Mutations in a minibinder against an actinomycete Activator of HSP90 ATPase 1 family protein

The starting design was an 82-residue helical minibinder that rested mainly through its second helix on the target, an Activator of HSP90 ATPase 1 family protein from Actinomycetes. All structures and binding outcomes described here were computed, and none was measured.

Target sequence: MSPTPTGRLLGDDLVLTRTFRAPIDDVWASMTESDRTARWFGPWRGEPGPGRVIKVQMAHEEGRPWMDMTIDACEPPRRLAVCAGEETDRWRLEMTLAEAAGVTTLTFTQHLTTLDGVGEVGPGWEYYLDALVAARADAPMPSFDDYYPSLKEHYESQR

Starting design: MSEEEKRFLRALIRVYEEQRDSFKEEPFFLMNLPLDVSAAKKILSEDDDGDLSEEEKRRRYRRIYRRHRGRLREALREYLEQ

This is the structural model for those sequences.
């Protein structure tokens, strides 16, 4: 069963949102504490902080590879900006949280260097953000097979 | 860049274009593959807008090679022997 896609291309930015009936600090912890990120993305090690590099293990990938992630900005509990990979072909990601009326909204943005491959990148982030939702709800992890290629056209049609 | 290095980059591009659906159970890898393909195309281009030095081209080549030589070995072998 294919999920309903949520992401939009806004110029060169890929933007997705998720909402949580939870306090902003608790959602922030899910995105930033290693034992929490391990449940949906991967654990990390190193000294965190703006300008610092941490190592993230991609726990849901074959081989569980480690990658470097540079923290460009960290403004708890509202904003995290990171770069992953090396040089100008890396992921440039920004995550913001806002709380209103008992609901915390996560806005996830990837600043794209190319629109080539958005049909792969978009479903990937739909999957990982739904993995975050599932981890917080203590629900079964999603299967990427439900996201790709079924969500590919949603992103390709927006180019 | 050597012709062998160029063949590797061309093979990576062709695997993406022809076989990318075979990697659909590896979301992180699939999400990154287009970026490495874009980088490979930039390295191979003689008249693009990029001002990559030969040193930068070789640095980027080595990272792409390390990421893909083991994971894509069987898929790439067919193209590398042409």

Binder residues P27, F28, L30 and M31 lay against a largely hydrophobic target surface that included M58, M67, W91, W125, Y127, Y128, F144 and Y148. Acidic residues bordered this patch. Binder Y16 and R20 made polar contacts with target E120, and binder R71 paired with target E62, while binder E25 and E26 sat near like charges. This design was the first reference. Each mutant was made from the current reference and replaced it only by ranking higher.

The mutant combining R20->Q, E26->K and L30->F was predicted to diminish binding sharply. Binder R20 had formed a salt bridge with target E120, binder E26 had faced target E62, and binder L30 had packed against target E120, F144 and Y148. The mutant could not be placed reliably, so a lost charge pair or crowding by phenylalanine remained only possible causes.

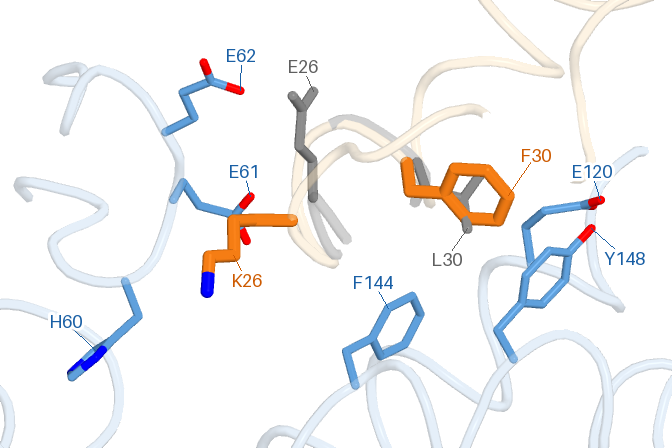
L30->F and E26->K, with old side chains in gray, new ones in orange, and target H60, E61, E62, E120, F144 and Y148 in blue. Dashes in these pictures mark polar contacts in a single prediction; only those that persist from model to model count as bonds in the text.

P27->F ranked far lower and gave no dependable binding geometry. The proline had fitted against target E61, Y127, Y128 and F144. Proline is compact and suits the first turn of a helix, so a large aromatic ring may have spoiled both the fit and the local backbone.

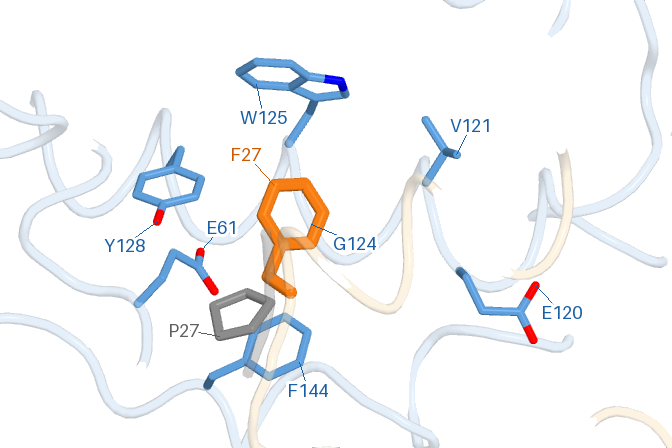
P27->F with target E61, E120, V121, G124, W125, Y128 and F144.

M31->I was expected to hurt binding. The methionine had lain against target W91, G124, W125 and Y128, and the mutant's placement was uncertain. A flexible, unbranched chain probably follows this aromatic surface better than isoleucine, which branches next to the backbone.

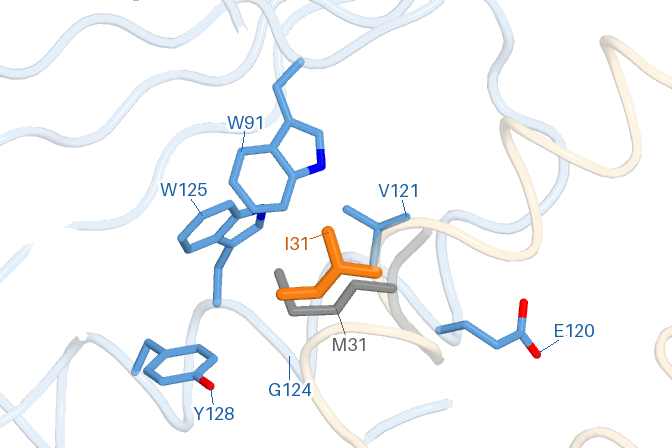
M31->I among target W91, E120, V121, G124, W125 and Y128.

E26->K alone left the ranking about the same. Lysine packed against target E62 and turned a like-charge approach into a salt bridge. The lack of a gain suggested that this pairing was worth little, perhaps because water competes for both charges.

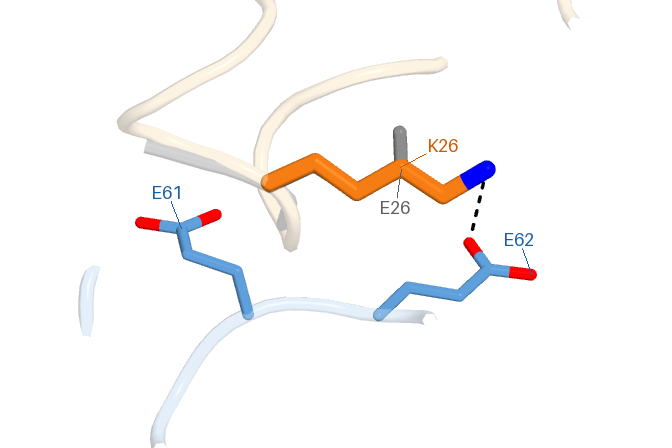
E26->K beside target E61 and E62.

Together, E26->Y and P27->H ranked lower. The tyrosine packed and hydrogen-bonded with target E62, while the histidine kept the proline's packing partners and added hydrogen bonds to target H60 and E61. Binder E25 traded its closeness to target D145 for another like charge, target E62. These contacts did not readily explain the decline, although it was consistent with a preference for proline at position 27.

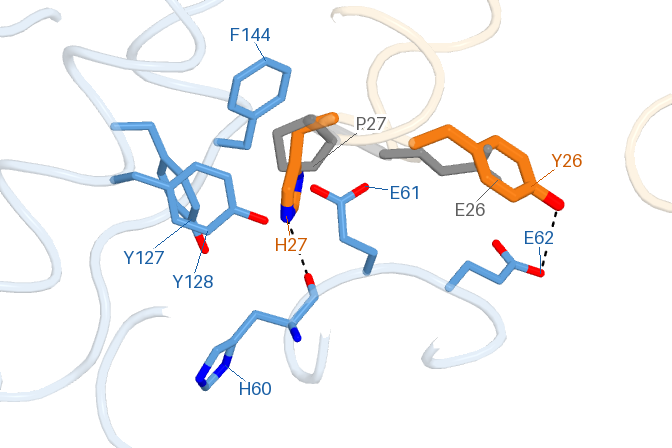
P27->H and E26->Y with target H60, E61, E62, Y127, Y128 and F144.

F28->R with L30->T was predicted to diminish binding greatly, and no reliable complex emerged. Binder F28 had contacted target M58, E61, P65, M67 and W91, and binder L30 had covered target F144 and Y148. A charged side chain and a small polar one would both be poor partners for these mostly nonpolar surfaces, but their effects were not separated.

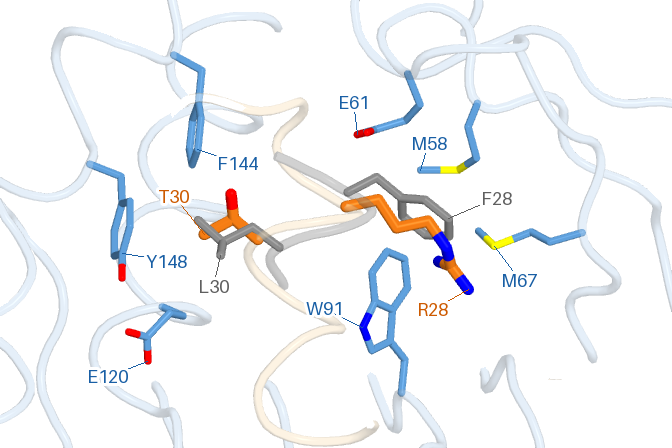
F28->R and L30->T with target M58, E61, M67, W91, E120, F144 and Y148.

K24->L was predicted to boost binding and became the reference. In the loop before the second helix, lysine had only grazed the target, whereas leucine settled against target F144, D145 and Y148, plausibly extending the hydrophobic interface. Elsewhere, binder L35 met target D116, binder E25 no longer approached target D145, and binder P27 lost contact with target E61.

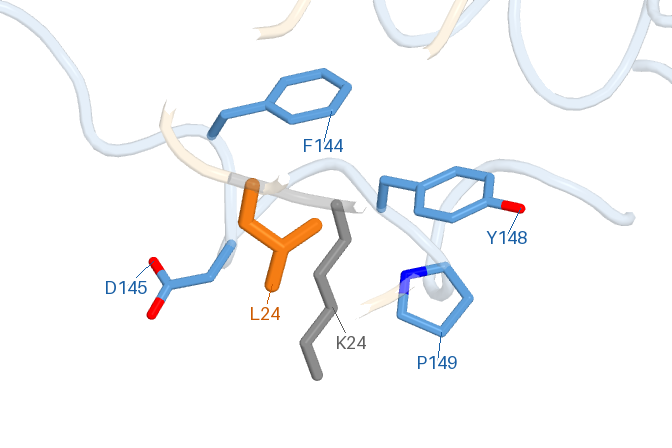
K24->L beside target F144, D145, Y148 and P149.

N32->S plus P34->A ranked higher, and both were carried forward. Serine gave up the asparagine's hydrogen bonds to target R90 and W91, and alanine kept the contact with target E120 but not G117. Binder E25 gained a backbone hydrogen bond with target E62, and binder S38 replaced L35 against target D116. Removing a proline from within the second helix may have steadied it, though neither mutation was tested alone.

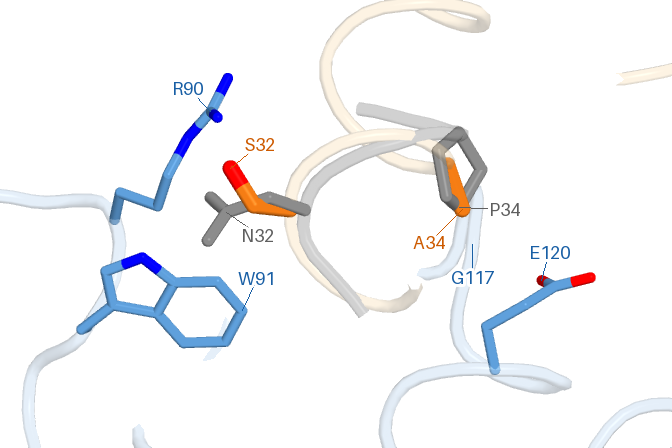
N32->S and P34->A with target R90, W91, G117 and E120.

The combination of R20->Q, M31->L and R71->M was expected to hurt badly. It removed the arginines that bonded to target E120 and the backbone of target E62, and it put a branched chain where methionine had met target W91, V121, G124 and W125. Without a trustworthy structure, the fate of these contacts was unknown, and no single mutation could be blamed.

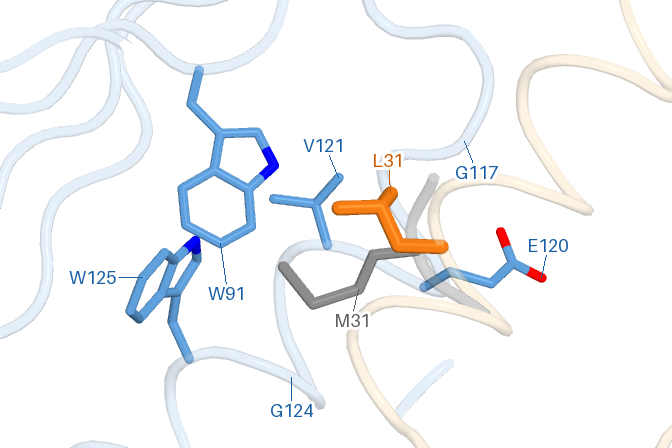
M31->L with target W91, G117, E120, V121, G124 and W125.

A mutant carrying L24->A, E25->D and S38->P ranked lower. Alanine scarcely reached target F144 and D145, and aspartate sat near the like charge of target E62 without the earlier backbone hydrogen bond. Proline still touched target D116 but lost the serine's hydrogen bond and may have strained the helix. New packing by binder P27 and R67 apparently did not compensate.

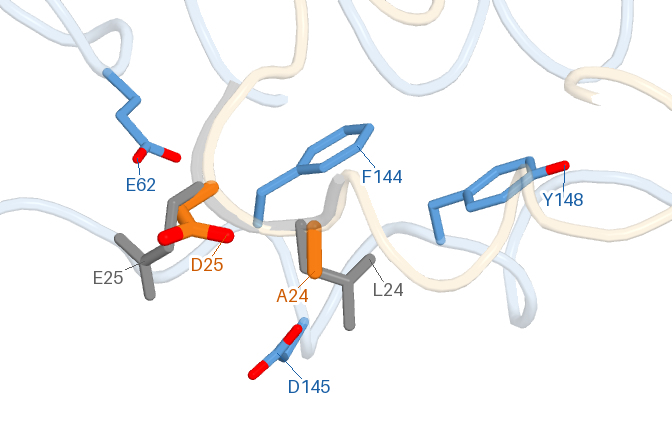
E25->D and L24->A with target E62, F144, D145 and Y148.

D49->S made no appreciable difference to predicted binding and was not kept. Neither side chain made a lasting contact with the target from this far end of the second helix.

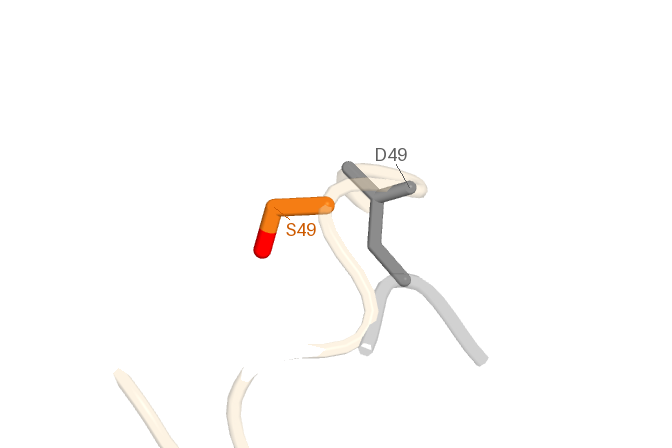
D49->S, with the old binder overlaid on the new pose and no target residue near enough to draw.

L24->K, M31->L and R67->M together ranked far lower. Binder position 24 lost its packing against target F144, position 31 lost target W91, and position 67 lost its salt bridge with target E87. Hydrogen bonds from binder E25 and R71 to the backbone of target E62 also disappeared. Reversing the favorable K24->L mutation probably contributed, and the result again fitted a preference for methionine at position 31.

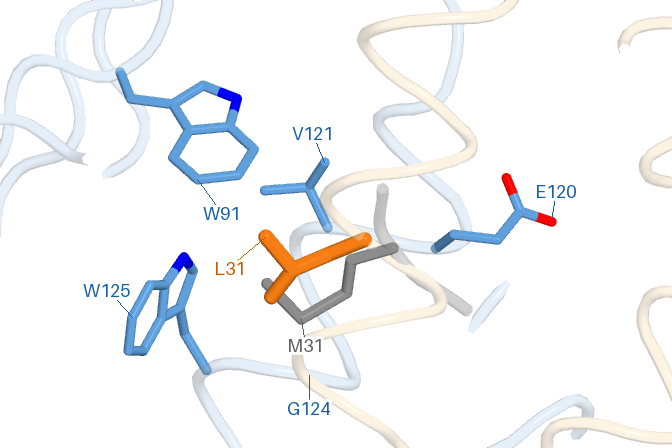
M31->L among target W91, E120, V121, G124 and W125.

With R63->Y, predicted binding was essentially unchanged. On the third helix, the arginine's salt bridge with target E87 gave way to tyrosine packing against target E86 and E87, apparently an even exchange.

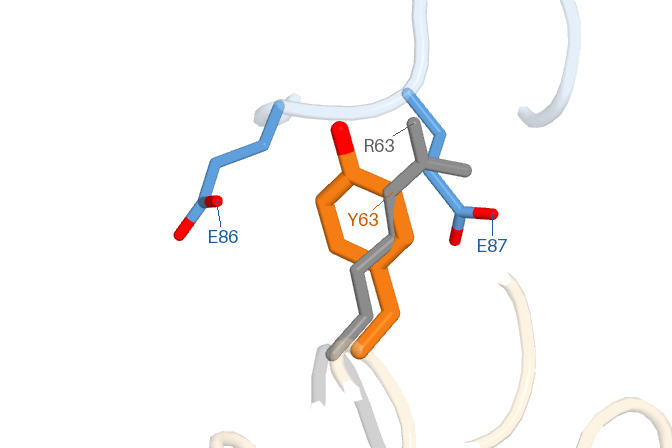
R63->Y beside target E86 and E87.

Pairing A34->F with R71->T was predicted to diminish binding severely and left the binder's position unresolved. Alanine had sat directly against target E120, where a phenyl ring may not fit. The arginine that hydrogen-bonded to the backbone of target E62 was removed too, so crowding was not established as the cause.

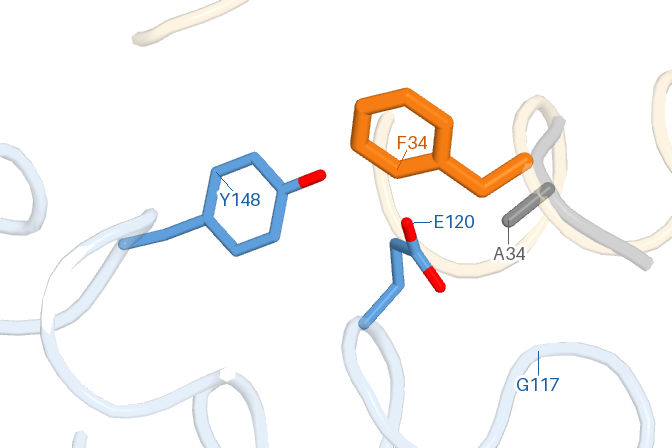
A34->F with target G117, E120 and Y148.

L24->P with S38->D ranked far below the reference. Proline lost the leucine's hold on target F144 and D145, while aspartate replaced a hydrogen bond to target D116 with a like-charge approach. Binder E25 also lost its backbone bond to target E62 and lay near target D145 again. Lost packing and added repulsion could both have contributed.

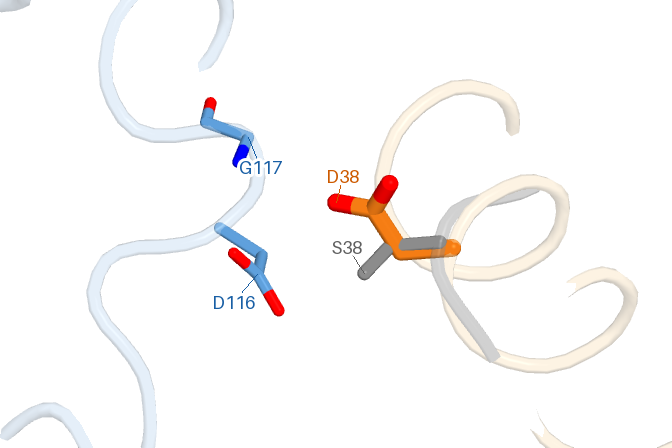
S38->D beside target D116 and G117.

The mutant with D21->H, D49->S and H68->Y was expected to help binding and became the reference. None of these positions touched the target consistently in either the preceding reference or the mutant. Elsewhere, binder D36 came near the like charge of target E87, and binder R71 lost its hydrogen bond to target E62, so the contacts did not explain the gain. D49->S had been neutral alone, which pointed to the other mutations or to the combination.

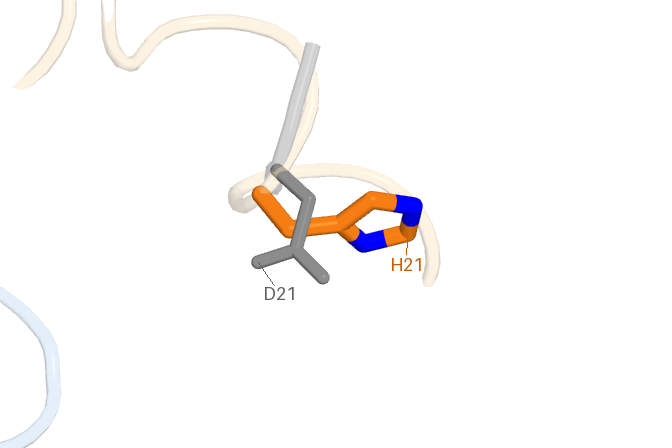
D21->H, with no target residue near enough to draw.

On this reference, E26->K ranked about level. Lysine removed the like-charge approaches to target E61 and E62 but packed only against E61 and formed no salt bridge. As before, the charge at this position seemed to matter little.

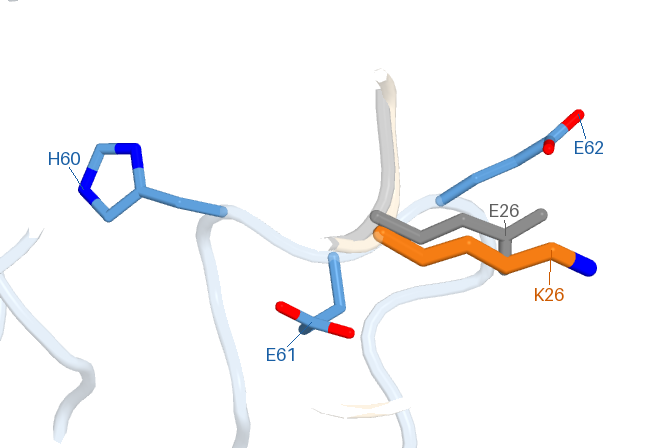
E26->K with target H60, E61 and E62.

R67->K was expected neither to help nor to hurt. Lysine formed a salt bridge with target D89 in place of the arginine's bridge with target E87, which paired with binder R59 instead. This acidic edge appeared to accept alternative pairings.

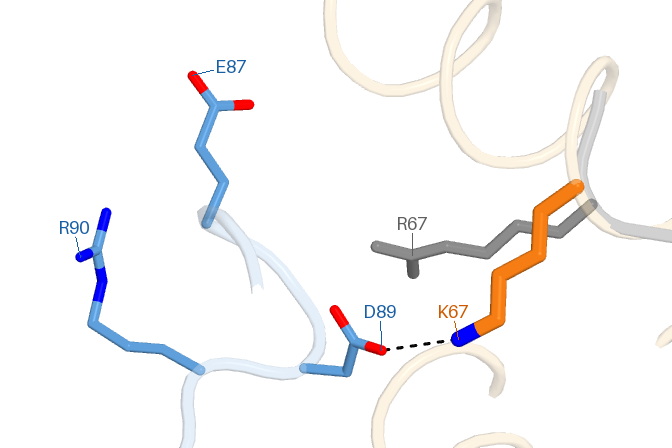
R67->K with target E87, D89 and R90.

The best design overall carried D21->H, K24->L, N32->S, P34->A, D49->S and H68->Y. It ranked far higher than the starting design, and its interface was predicted with confidence.

Final design: MSEEEKRFLRALIRVYEEQRHSFLEEPFFLMSLALDVSAAKKILSEDDSGDLSEEEKRRRYRRIYRRYRGRLREALREYLEQ

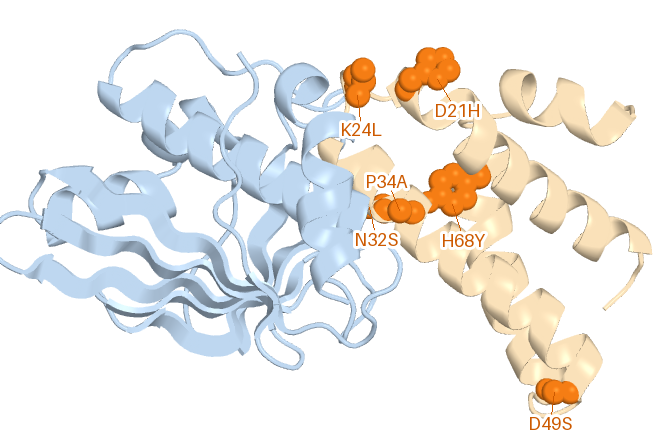
The whole final complex, with the target in pale blue, the binder in pale orange, and side chains that differ from the start as orange spheres.

Overall, the predictions favored a binder that covered the target's aromatic patch with closely fitting nonpolar side chains. Binder L24 and L30 lay on target F144 and Y148, compact binder P27 on target Y127 and F144, aromatic binder F28 on target M58, M67, W91 and W125, and unbranched binder M31 on target W91, V121, G124 and W125. Single mutations supported the choices at positions 24, 27 and 31. The case for F28 and L30, and for small residues at 32 and 34, rested on combined mutations.

Around this core, the favored design met the acidic rim with hydrogen-bond donors and positive charges: binder Y16 at target E120, binder S38 and K42 at target D116, and binder R63 and R67 at target E87. Binder positions 26, 63 and 67 tolerated the single substitutions tried, and adding a salt bridge at 26 brought no gain. The predictions argued against bulk at 27 and branching at 31. Less directly, they also disfavored polar residues at 28 and 30, a large ring at 34, alanine or proline at 24, and proline or an acid at 38.